Substitutions in a minibinder against a Rhizobium wenxiniae XRE-family regulator

The target was a transcriptional regulator from Rhizobium wenxiniae with an XRE-family helix-turn-helix domain, and the sequence may represent only one domain of the protein. The site spanned short helices and their connecting loops, mixing nonpolar patches with many lysines and arginines. All structures and binding effects described here were computed, not observed experimentally.

Target sequence: MPRVKTREAVESIDPSILDDLSLPDRLAIGIDRLKRDRGARAKELAEQLGVTEAYMSQVLRGMRDVKLSTLDKMAREWNVTIEELLAVTDTDLPRVAALLARRKKTKRDLPD

Starting binder, 63 residues: SNNMYEIAGSPEEAEGIMEFDRFFKRWLRERGINPDEGTDEQWDEFEDEVERLAKADRRRRQQ

Computed backbone of the complex, before any changes:
């Protein structure tokens, strides 16, 4: 069996990064999981919630601290529990890594 | 339906977010892409372009 990048990538991700995720980060991860599980675009989830794709992008980046009433709407409109949205587990480690990598790229790698 | 005014922290914030979304649709039309069929990847490309322009503008203003 290969000693390939897939195995190394999984083994290189420290699960303890899950312990320090903020609630906006957890929400971003949960929505990305929901989106991928349904094969939906961010635009489609935004339409179901009655918001813009621009707003959804802020949420998906972990940059939006949503109101509690907004969480209630998400649960109702997307037919999920708040517990499901905020529950981040080891199966989400690649999503967490991608979120962190996107955040780091935005701050560091933009050319002058 | 439009929940942006209820969800945003103020009417000014809601309007700004909605204006940014309209800029995306215009950006797509300028490229011959149906605005209703924009992909997540095209959204990401748009956001990157806006950030590059904002960074260039900040540098120009600092001269």
């Amino acid at each position: 069996m290969p000693r390939v990048k897939t195995r190394e990538a999984v083994e290189s991700i420290d699960p303890s990064i899950l312990d320090d995720l903020s609630l906006p980060d957890r929400l971003a991860i949960g929505i990305d999981r929901l989106k991928r599980d349904r094969g939906a675009r961010a635009k489609e989830l935004a339409e179901q919630l009655g918001v813009t794709e621009a707003y959804m992008s802020q949420v998906l980046r972990g940059m939006r601290d949503v109101k509690l009433s907004t969480l209630d709407k998400m649960a109702r409109e997307w037919n999920v529990t708040i517990e499901e949205l905020l529950a981040v587990t080891d199966t989400d480690l690649p999503r967490v890594a991608a979120l962190l990598a996107r955040r780091k790229k935005t701050k560091r790698d933009l050319p002058d | 339906s439009n929940n942006m005014y209820e969800i945003a922290g103020s009417p000014e914030e809601a309007e700004g977010i909605m204006e940014f979304d309209r800029f995306f649709k215009r950006w797509l039309r300028e490229r011959g892409i149906n605005p209703d069929e924009g992909t997540d990847e095209q959204w990401d490309e748009f956001e990157d372009e806006v950030e590059r322009l904002a960074k260039a503008d900040r540098r120009r203003r600092q001269q």

At the start, binder M4 and I7, in the N-terminal loop, lay against target V51 and Y55. D21 in the binder's first helix and W43 in its second met target E53 and A54. Each design was compared with the parent sequence, meaning the best one so far.

The first design was I7->F/G38->N/T39->S. Binder I7 had packed against target V51, Y55 and T70, loop residue G38 had hydrogen-bonded through its backbone to target R41, and T39 had grazed target E53. The combination was predicted to be helpful and became the parent sequence. F7 kept the isoleucine's contacts and reached target K73, N38 added hydrogen bonds to target K43 and E53, and S39 remained peripheral. The larger ring may have covered the nonpolar patch better, though the gain could not be assigned to one substitution.

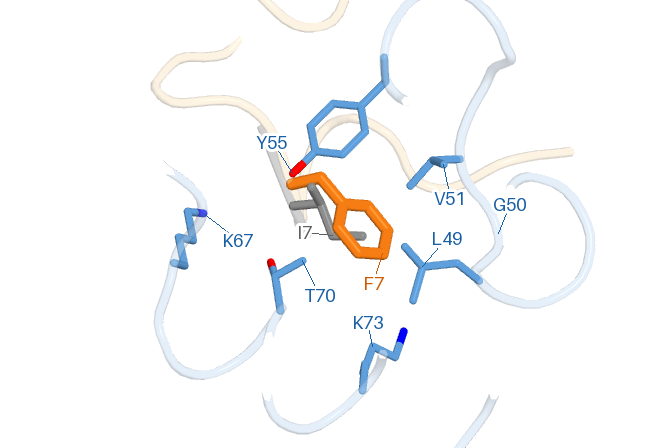
I7->F near target V51, Y55, T70 and K73, with the old side chain gray, the new one orange and target residues blue. The close-ups each come from a single predicted structure, whose polar contacts are dashed; the text follows the consensus of the predictions, so the two can differ.

Next came E47->R/E51->D in the second helix. E47 had a hydrogen bond to target S57 and a salt bridge to R61, while E51 only brushed target R61 and T106. The pair was predicted to be harmless, and the parent sequence stayed. R47 scarcely met the target and D51 made no stable contact. Binder D21 regained hydrogen bonds to the target backbone, which may have offset the lost salt bridge.

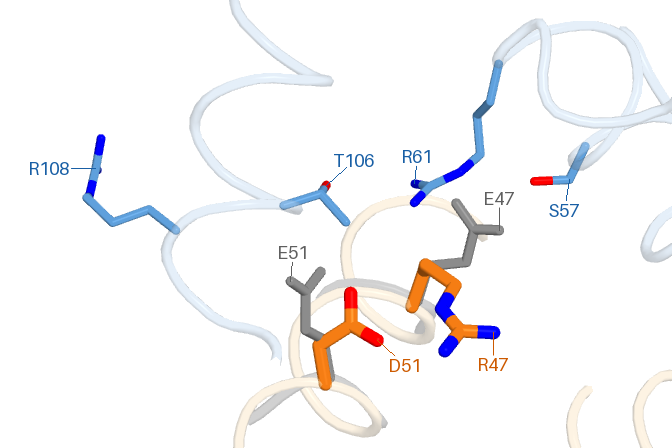
E47->R/E51->D with target S57, R61 and T106.

G9->D/E47->Y replaced a loop glycine at the edge of target R64, along with that same glutamate facing target S57 and R61. This design was predicted to bind more tightly and was carried forward. Y47 packed against S57 and R61, whereas D9 only skimmed target K67. Binder F20 gained contact with target A54, and D21 again bonded to the backbone. An aromatic ring can lie along an arginine side chain, making the tyrosine a plausible contributor, although it was not tested alone.

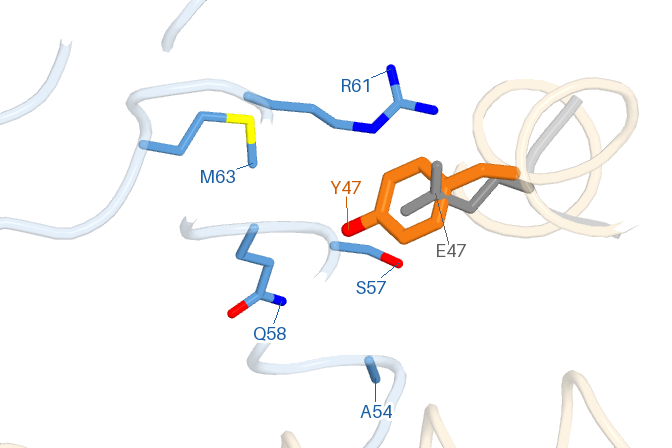
E47->Y with target S57, Q58, R61 and M63.

In Y47->E/E51->R, the tyrosine resting on target S57 and R61 reverted, and a glutamate lightly touching target M63 and L110 reversed its charge. The result was predicted to be harmful and was dropped. E47 formed salt bridges with target R61 and R102, and R51 formed one with target D109 while also approaching the positive K105. These new pairs apparently did not make up for losing the ring's packing and the bridge from binder D48 to target R61.

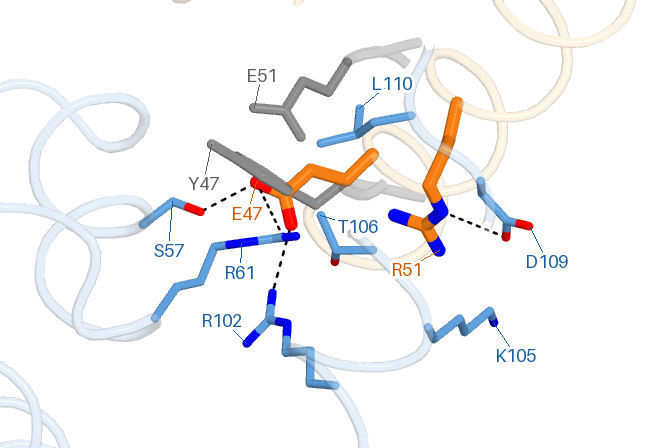
Y47->E/E51->R with target R61, R102, K105 and D109.

N2->L/P35->N altered two loop positions. N2 had rested on target G50 and V51, and the backbone of P35 had bonded to target K43. Predicted binding was essentially unchanged, so neither substitution was kept. L2 had no lasting contact, while N35 retained the backbone bond and added a hydrogen bond to target E53. Polar contacts gained and lost nearby may have balanced out.

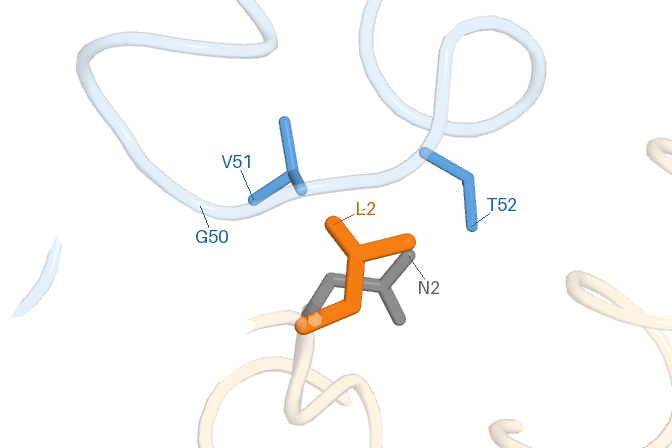
N2->L with target G50, V51 and T52.

E51->Q/K55->M involved the glutamate bordering target M63 and L110 and a second-helix lysine that by now had no regular partner. Both together were predicted to be tolerated, without displacing the parent sequence. Q51 barely reached target M63 and M55 stayed clear, suggesting that these charges had contributed little.

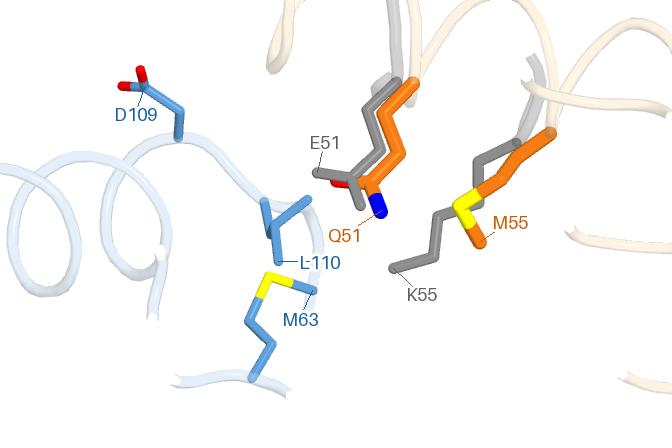
E51->Q/K55->M with target M63, D109 and L110.

The following design was E13->Q/E51->Y. E13, in the first helix, had a salt bridge to target R64, and E51 still made only glancing contact. This was predicted to be advantageous and became the new parent sequence. Q13 packed against target D112 and hydrogen-bonded to its backbone, and Y51 packed on target P111. Aromatic rings sit well on proline, and removing negative charges could have eased the approach to the target's acidic C-terminus. Both substitutions engaged that tail, so their shares were unresolved.

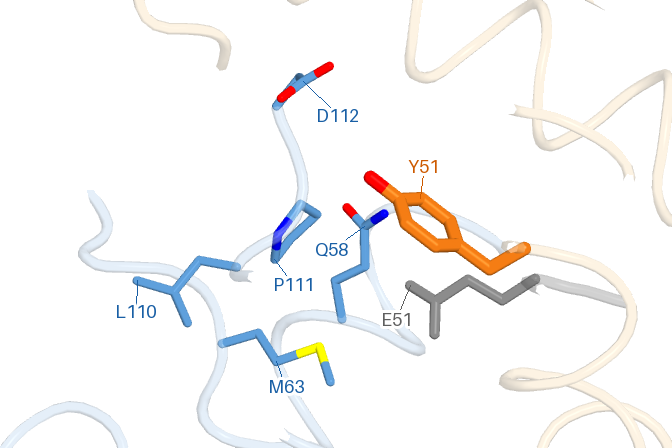
E51->Y with target M63, L110, P111 and D112.

M4->W/Y51->L exchanged the methionine lying across target V51, T52 and Y55 and the tyrosine on target P111. It was predicted to bind much more weakly and was set aside. W4 found no stable contact, L51 only grazed target L110, and the binder's N-terminal loop rearranged its hydrogen bonds. The rigid indole may not have fitted where a flexible methionine had, and packing on the proline was lost as well.

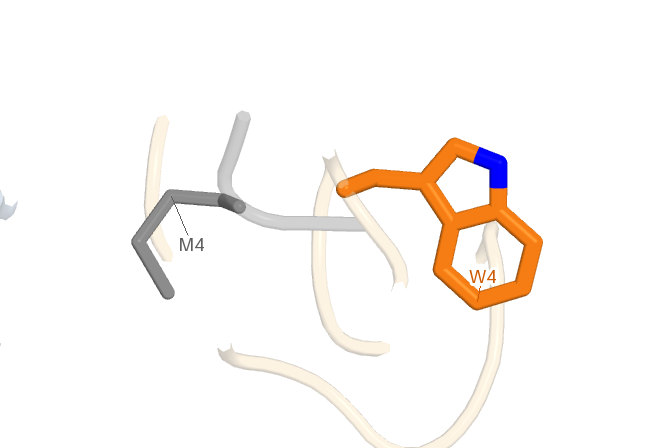
M4->W, with the old binder overlaid on the new pose and no target residue near enough to draw.

F7->Q/I17->E acted on F7, by now against target L49, V51, T70 and K73, and on first-helix I17, against target Y55 and R64. The pair was predicted to be severely damaging and was not kept. The binder could not be placed with confidence, so no new contacts could be read. Polar side chains at two hydrophobic contacts probably removed much of the packing.

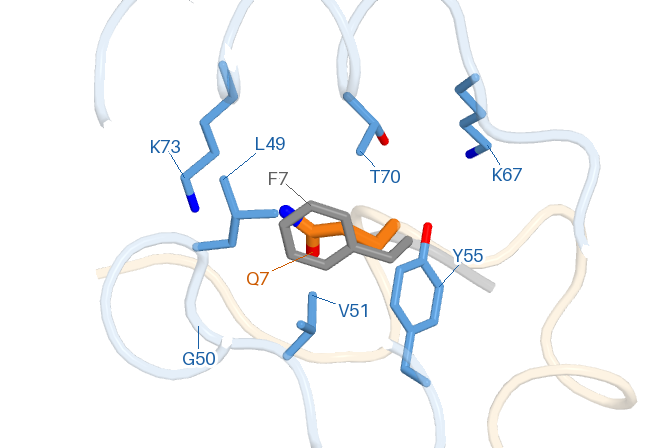
F7->Q with target L49, V51, T70 and K73.

F7->I/I17->V/K25->E revisited those positions and included first-helix K25, which paired with target E53 while lying near target K43. This too was predicted to be very harmful, and the parent sequence remained. I7 reached only target V51 and Y55, V17 sat on target T52, A54 and Y55, and E25 had no steady partner. Reduced nonpolar coverage and the lost salt bridge could both have mattered.

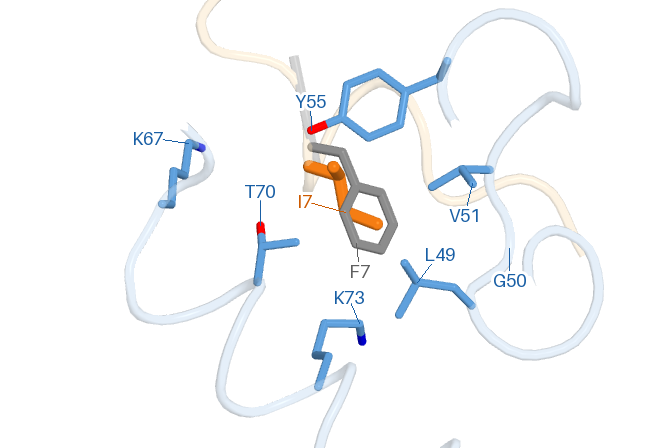
F7->I with target L49, V51, Y55, T70 and K73.

In M4->L/Q13->D, the original residues had contacted target V51, T52 and Y55, and target D112, respectively. The design was predicted to bind far more weakly and was discarded. L4 retained only target Y55, while D13 left the tail for a salt bridge with target R64. Like tryptophan, leucine failed to reproduce methionine's contacts, hinting that shape mattered beyond hydrophobicity, though both came with a second substitution.

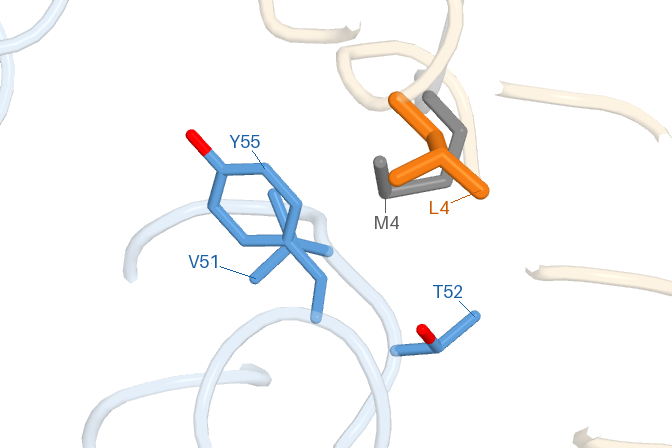
M4->L with target V51, T52 and Y55.

D40->Q/D48->N changed two second-helix aspartates. D40 had bridged to target K35, packed on R41 and A42, and bonded to the A42 backbone. D48 had bridged to target R61 and touched T106. Neutralizing them was predicted to be highly damaging, and the design was dropped. No reliable binding arrangement emerged. Amides can hydrogen-bond but cannot form salt bridges, so this basic surface probably needed at least one of the charges.

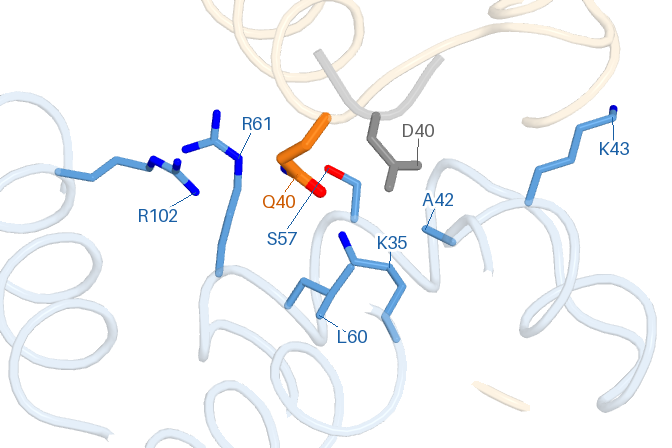
D40->Q overlaid on the earlier design's pose, with target K35, A42 and K43.

Then came E6->L/K25->N. Loop residue E6 had a salt bridge to target K73 and a backbone bond to K67, and K25 paired with target E53. The substitutions were predicted to be strongly harmful and were not adopted. L6 preserved only the backbone bond, N25 lost contact, and binder D21 lost its hydrogen bonds to the target backbone. Removing two salt bridges may have loosened the neighboring interface too.

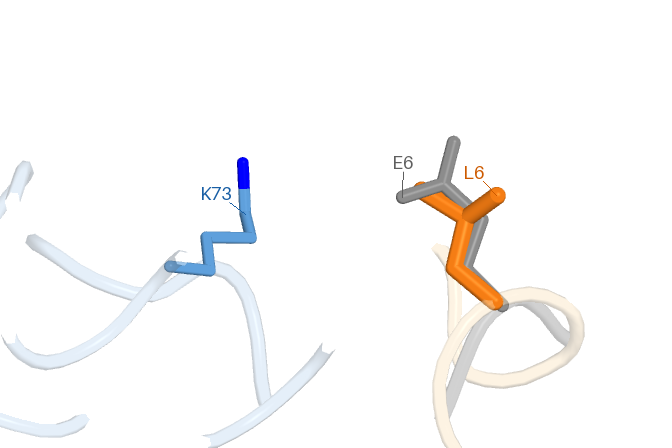
E6->L with target K73.

D21->H/W43->K changed the middle of the interface. D21 had packed on target T52 and A54 and bonded to the backbone of E53 and A54. W43 had covered target E53, A54 and S57, with a hydrogen bond to E53. The variant was predicted to bind much more weakly and was left behind. H21 packed without the hydrogen bonds, and K43 of the binder paired with target E53 but lay near target R41. Aspartate suits the exposed backbone NH groups at the start of a helix, and lysine offers far less packing surface than tryptophan, so either loss could have been costly.

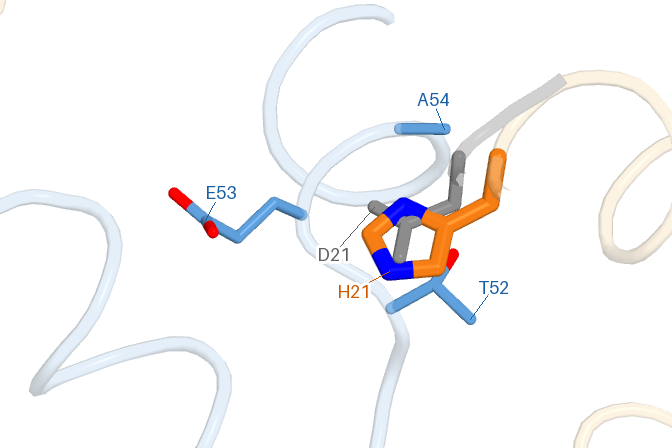
D21->H with target T52, E53 and A54.

F7->I/E41->R changed the ring on target L49, V51, T70 and K73 and a second-helix glutamate paired with target R41. It was predicted to be harmful, though less so than the earlier design that restored I7, and was not retained. I7 contacted target V51, Y55 and T70, the binder's new arginine had no stable partner, and binder E6 lost its bridge to target K73. This again fitted a preference for phenylalanine, but the charge reversal was an equally possible cause.

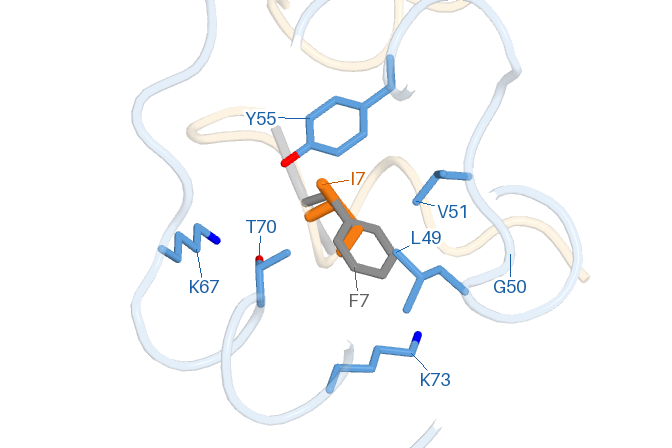
F7->I with target L49, V51, Y55, T70 and K73.

In N38->D/Y47->L, the asparagine had only brushed target R41, while the tyrosine had spread over target S57, Q58, R61 and M63 and hydrogen-bonded to Q58. The design was predicted to be very damaging, leaving the parent sequence in place. D38 gained salt bridges to target R41 and K43, but L47 touched only target A54, and binder D21 lost its backbone bonds. The added charge pairs seemingly could not replace the broad aromatic contact.

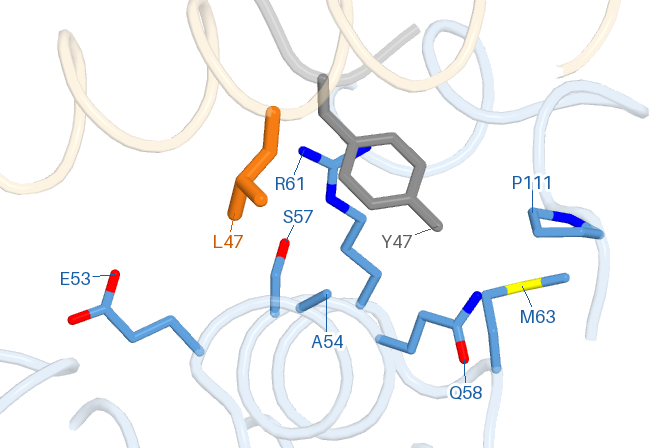
Y47->L with target A54, S57, Q58, R61 and M63.

F20->L/D36->Q replaced a first-helix ring on target A54 and a loop aspartate paired with target K43. Binding was predicted to be far weaker, and neither was carried on. L20 still packed on A54, while Q36 barely reached target R41 and K43. Salt bridges from binder positions 36 and 25 disappeared, but the contacts did not fully explain so large a drop.

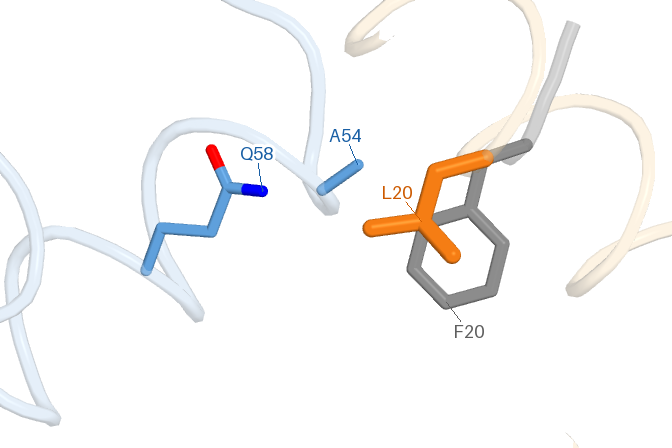
F20->L with target A54 and Q58.

D9->P/D21->S involved one aspartate at the fringe of target K67 and another bonded to the backbone of target E53 and A54. The pair was predicted to be severely harmful and was rejected. The binder's position became too uncertain to assign contacts. Serine may have been too short to maintain those bonds, and proline may have distorted the loop.

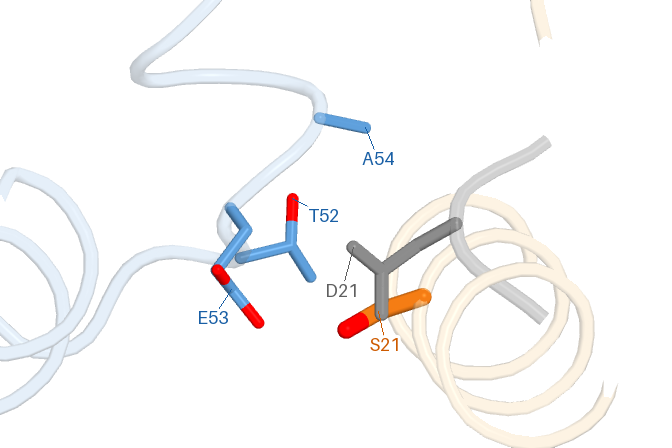
D21->S overlaid on the earlier design's pose, with target T52, E53 and A54.

In N3->S/S39->I, N3 had made a backbone-to-backbone bond with target G50, and S39 had hydrogen-bonded to target E53. This was predicted to be tolerated, with no clear gain, so the parent sequence stood. S3 still bonded to the G50 backbone and also packed against it, while I39 only skimmed target E53. The serine hydroxyl at position 39 therefore appeared dispensable in this context.

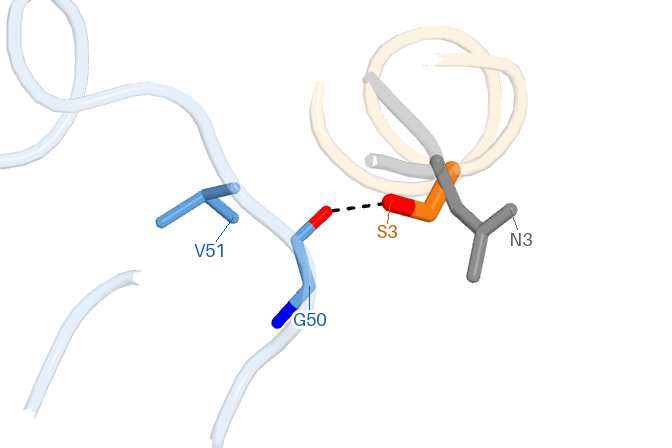
N3->S with target G50 and V51.

The best design overall carried I7->F/G9->D/E13->Q/G38->N/T39->S/E47->Y/E51->Y. It was predicted to bind much more tightly than the starting binder, with a confidently modelled interface.

Final binder: SNNMYEFADSPEQAEGIMEFDRFFKRWLRERGINPDENSDEQWDEFYDEVYRLAKADRRRRQQ

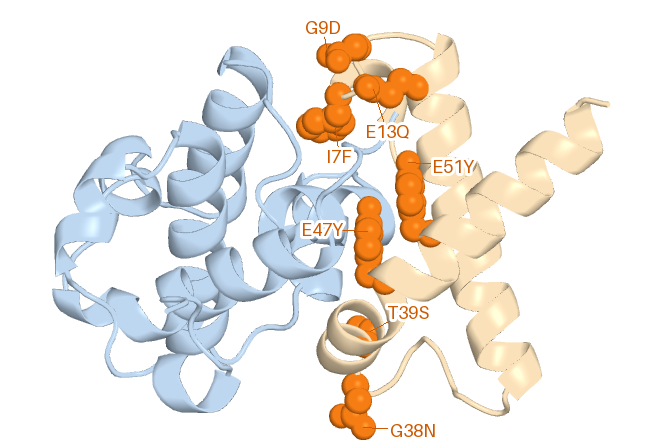
The final complex, with the target pale blue, the binder pale orange and side chains differing from the start as orange spheres.

Since substitutions were always tested in groups, the preferences at single positions remained inferences. The predictions favored broad packing from the binder: flexible M4 and aromatic F7 around target V51, I17 on target Y55, F20 and W43 around target A54, Y47 along target S57 to M63, and Y51 on target P111, with neutral Q13 beside target D112.

Around that packing, they favored binder D21 against the backbone of target E53 and A54, acidic residues at binder positions 6, 36, 40, 41 and 48 facing the target's lysines and arginines, and binder K25 opposite target E53. Binder positions 2, 3, 35, 39 and 55 accepted the replacements tried. The changes to avoid, according to the predictions, were shrinking the aromatic side chains, making the hydrophobic contacts polar, replacing M4 or D21, stripping those charges, and trading broad packing for extra salt bridges.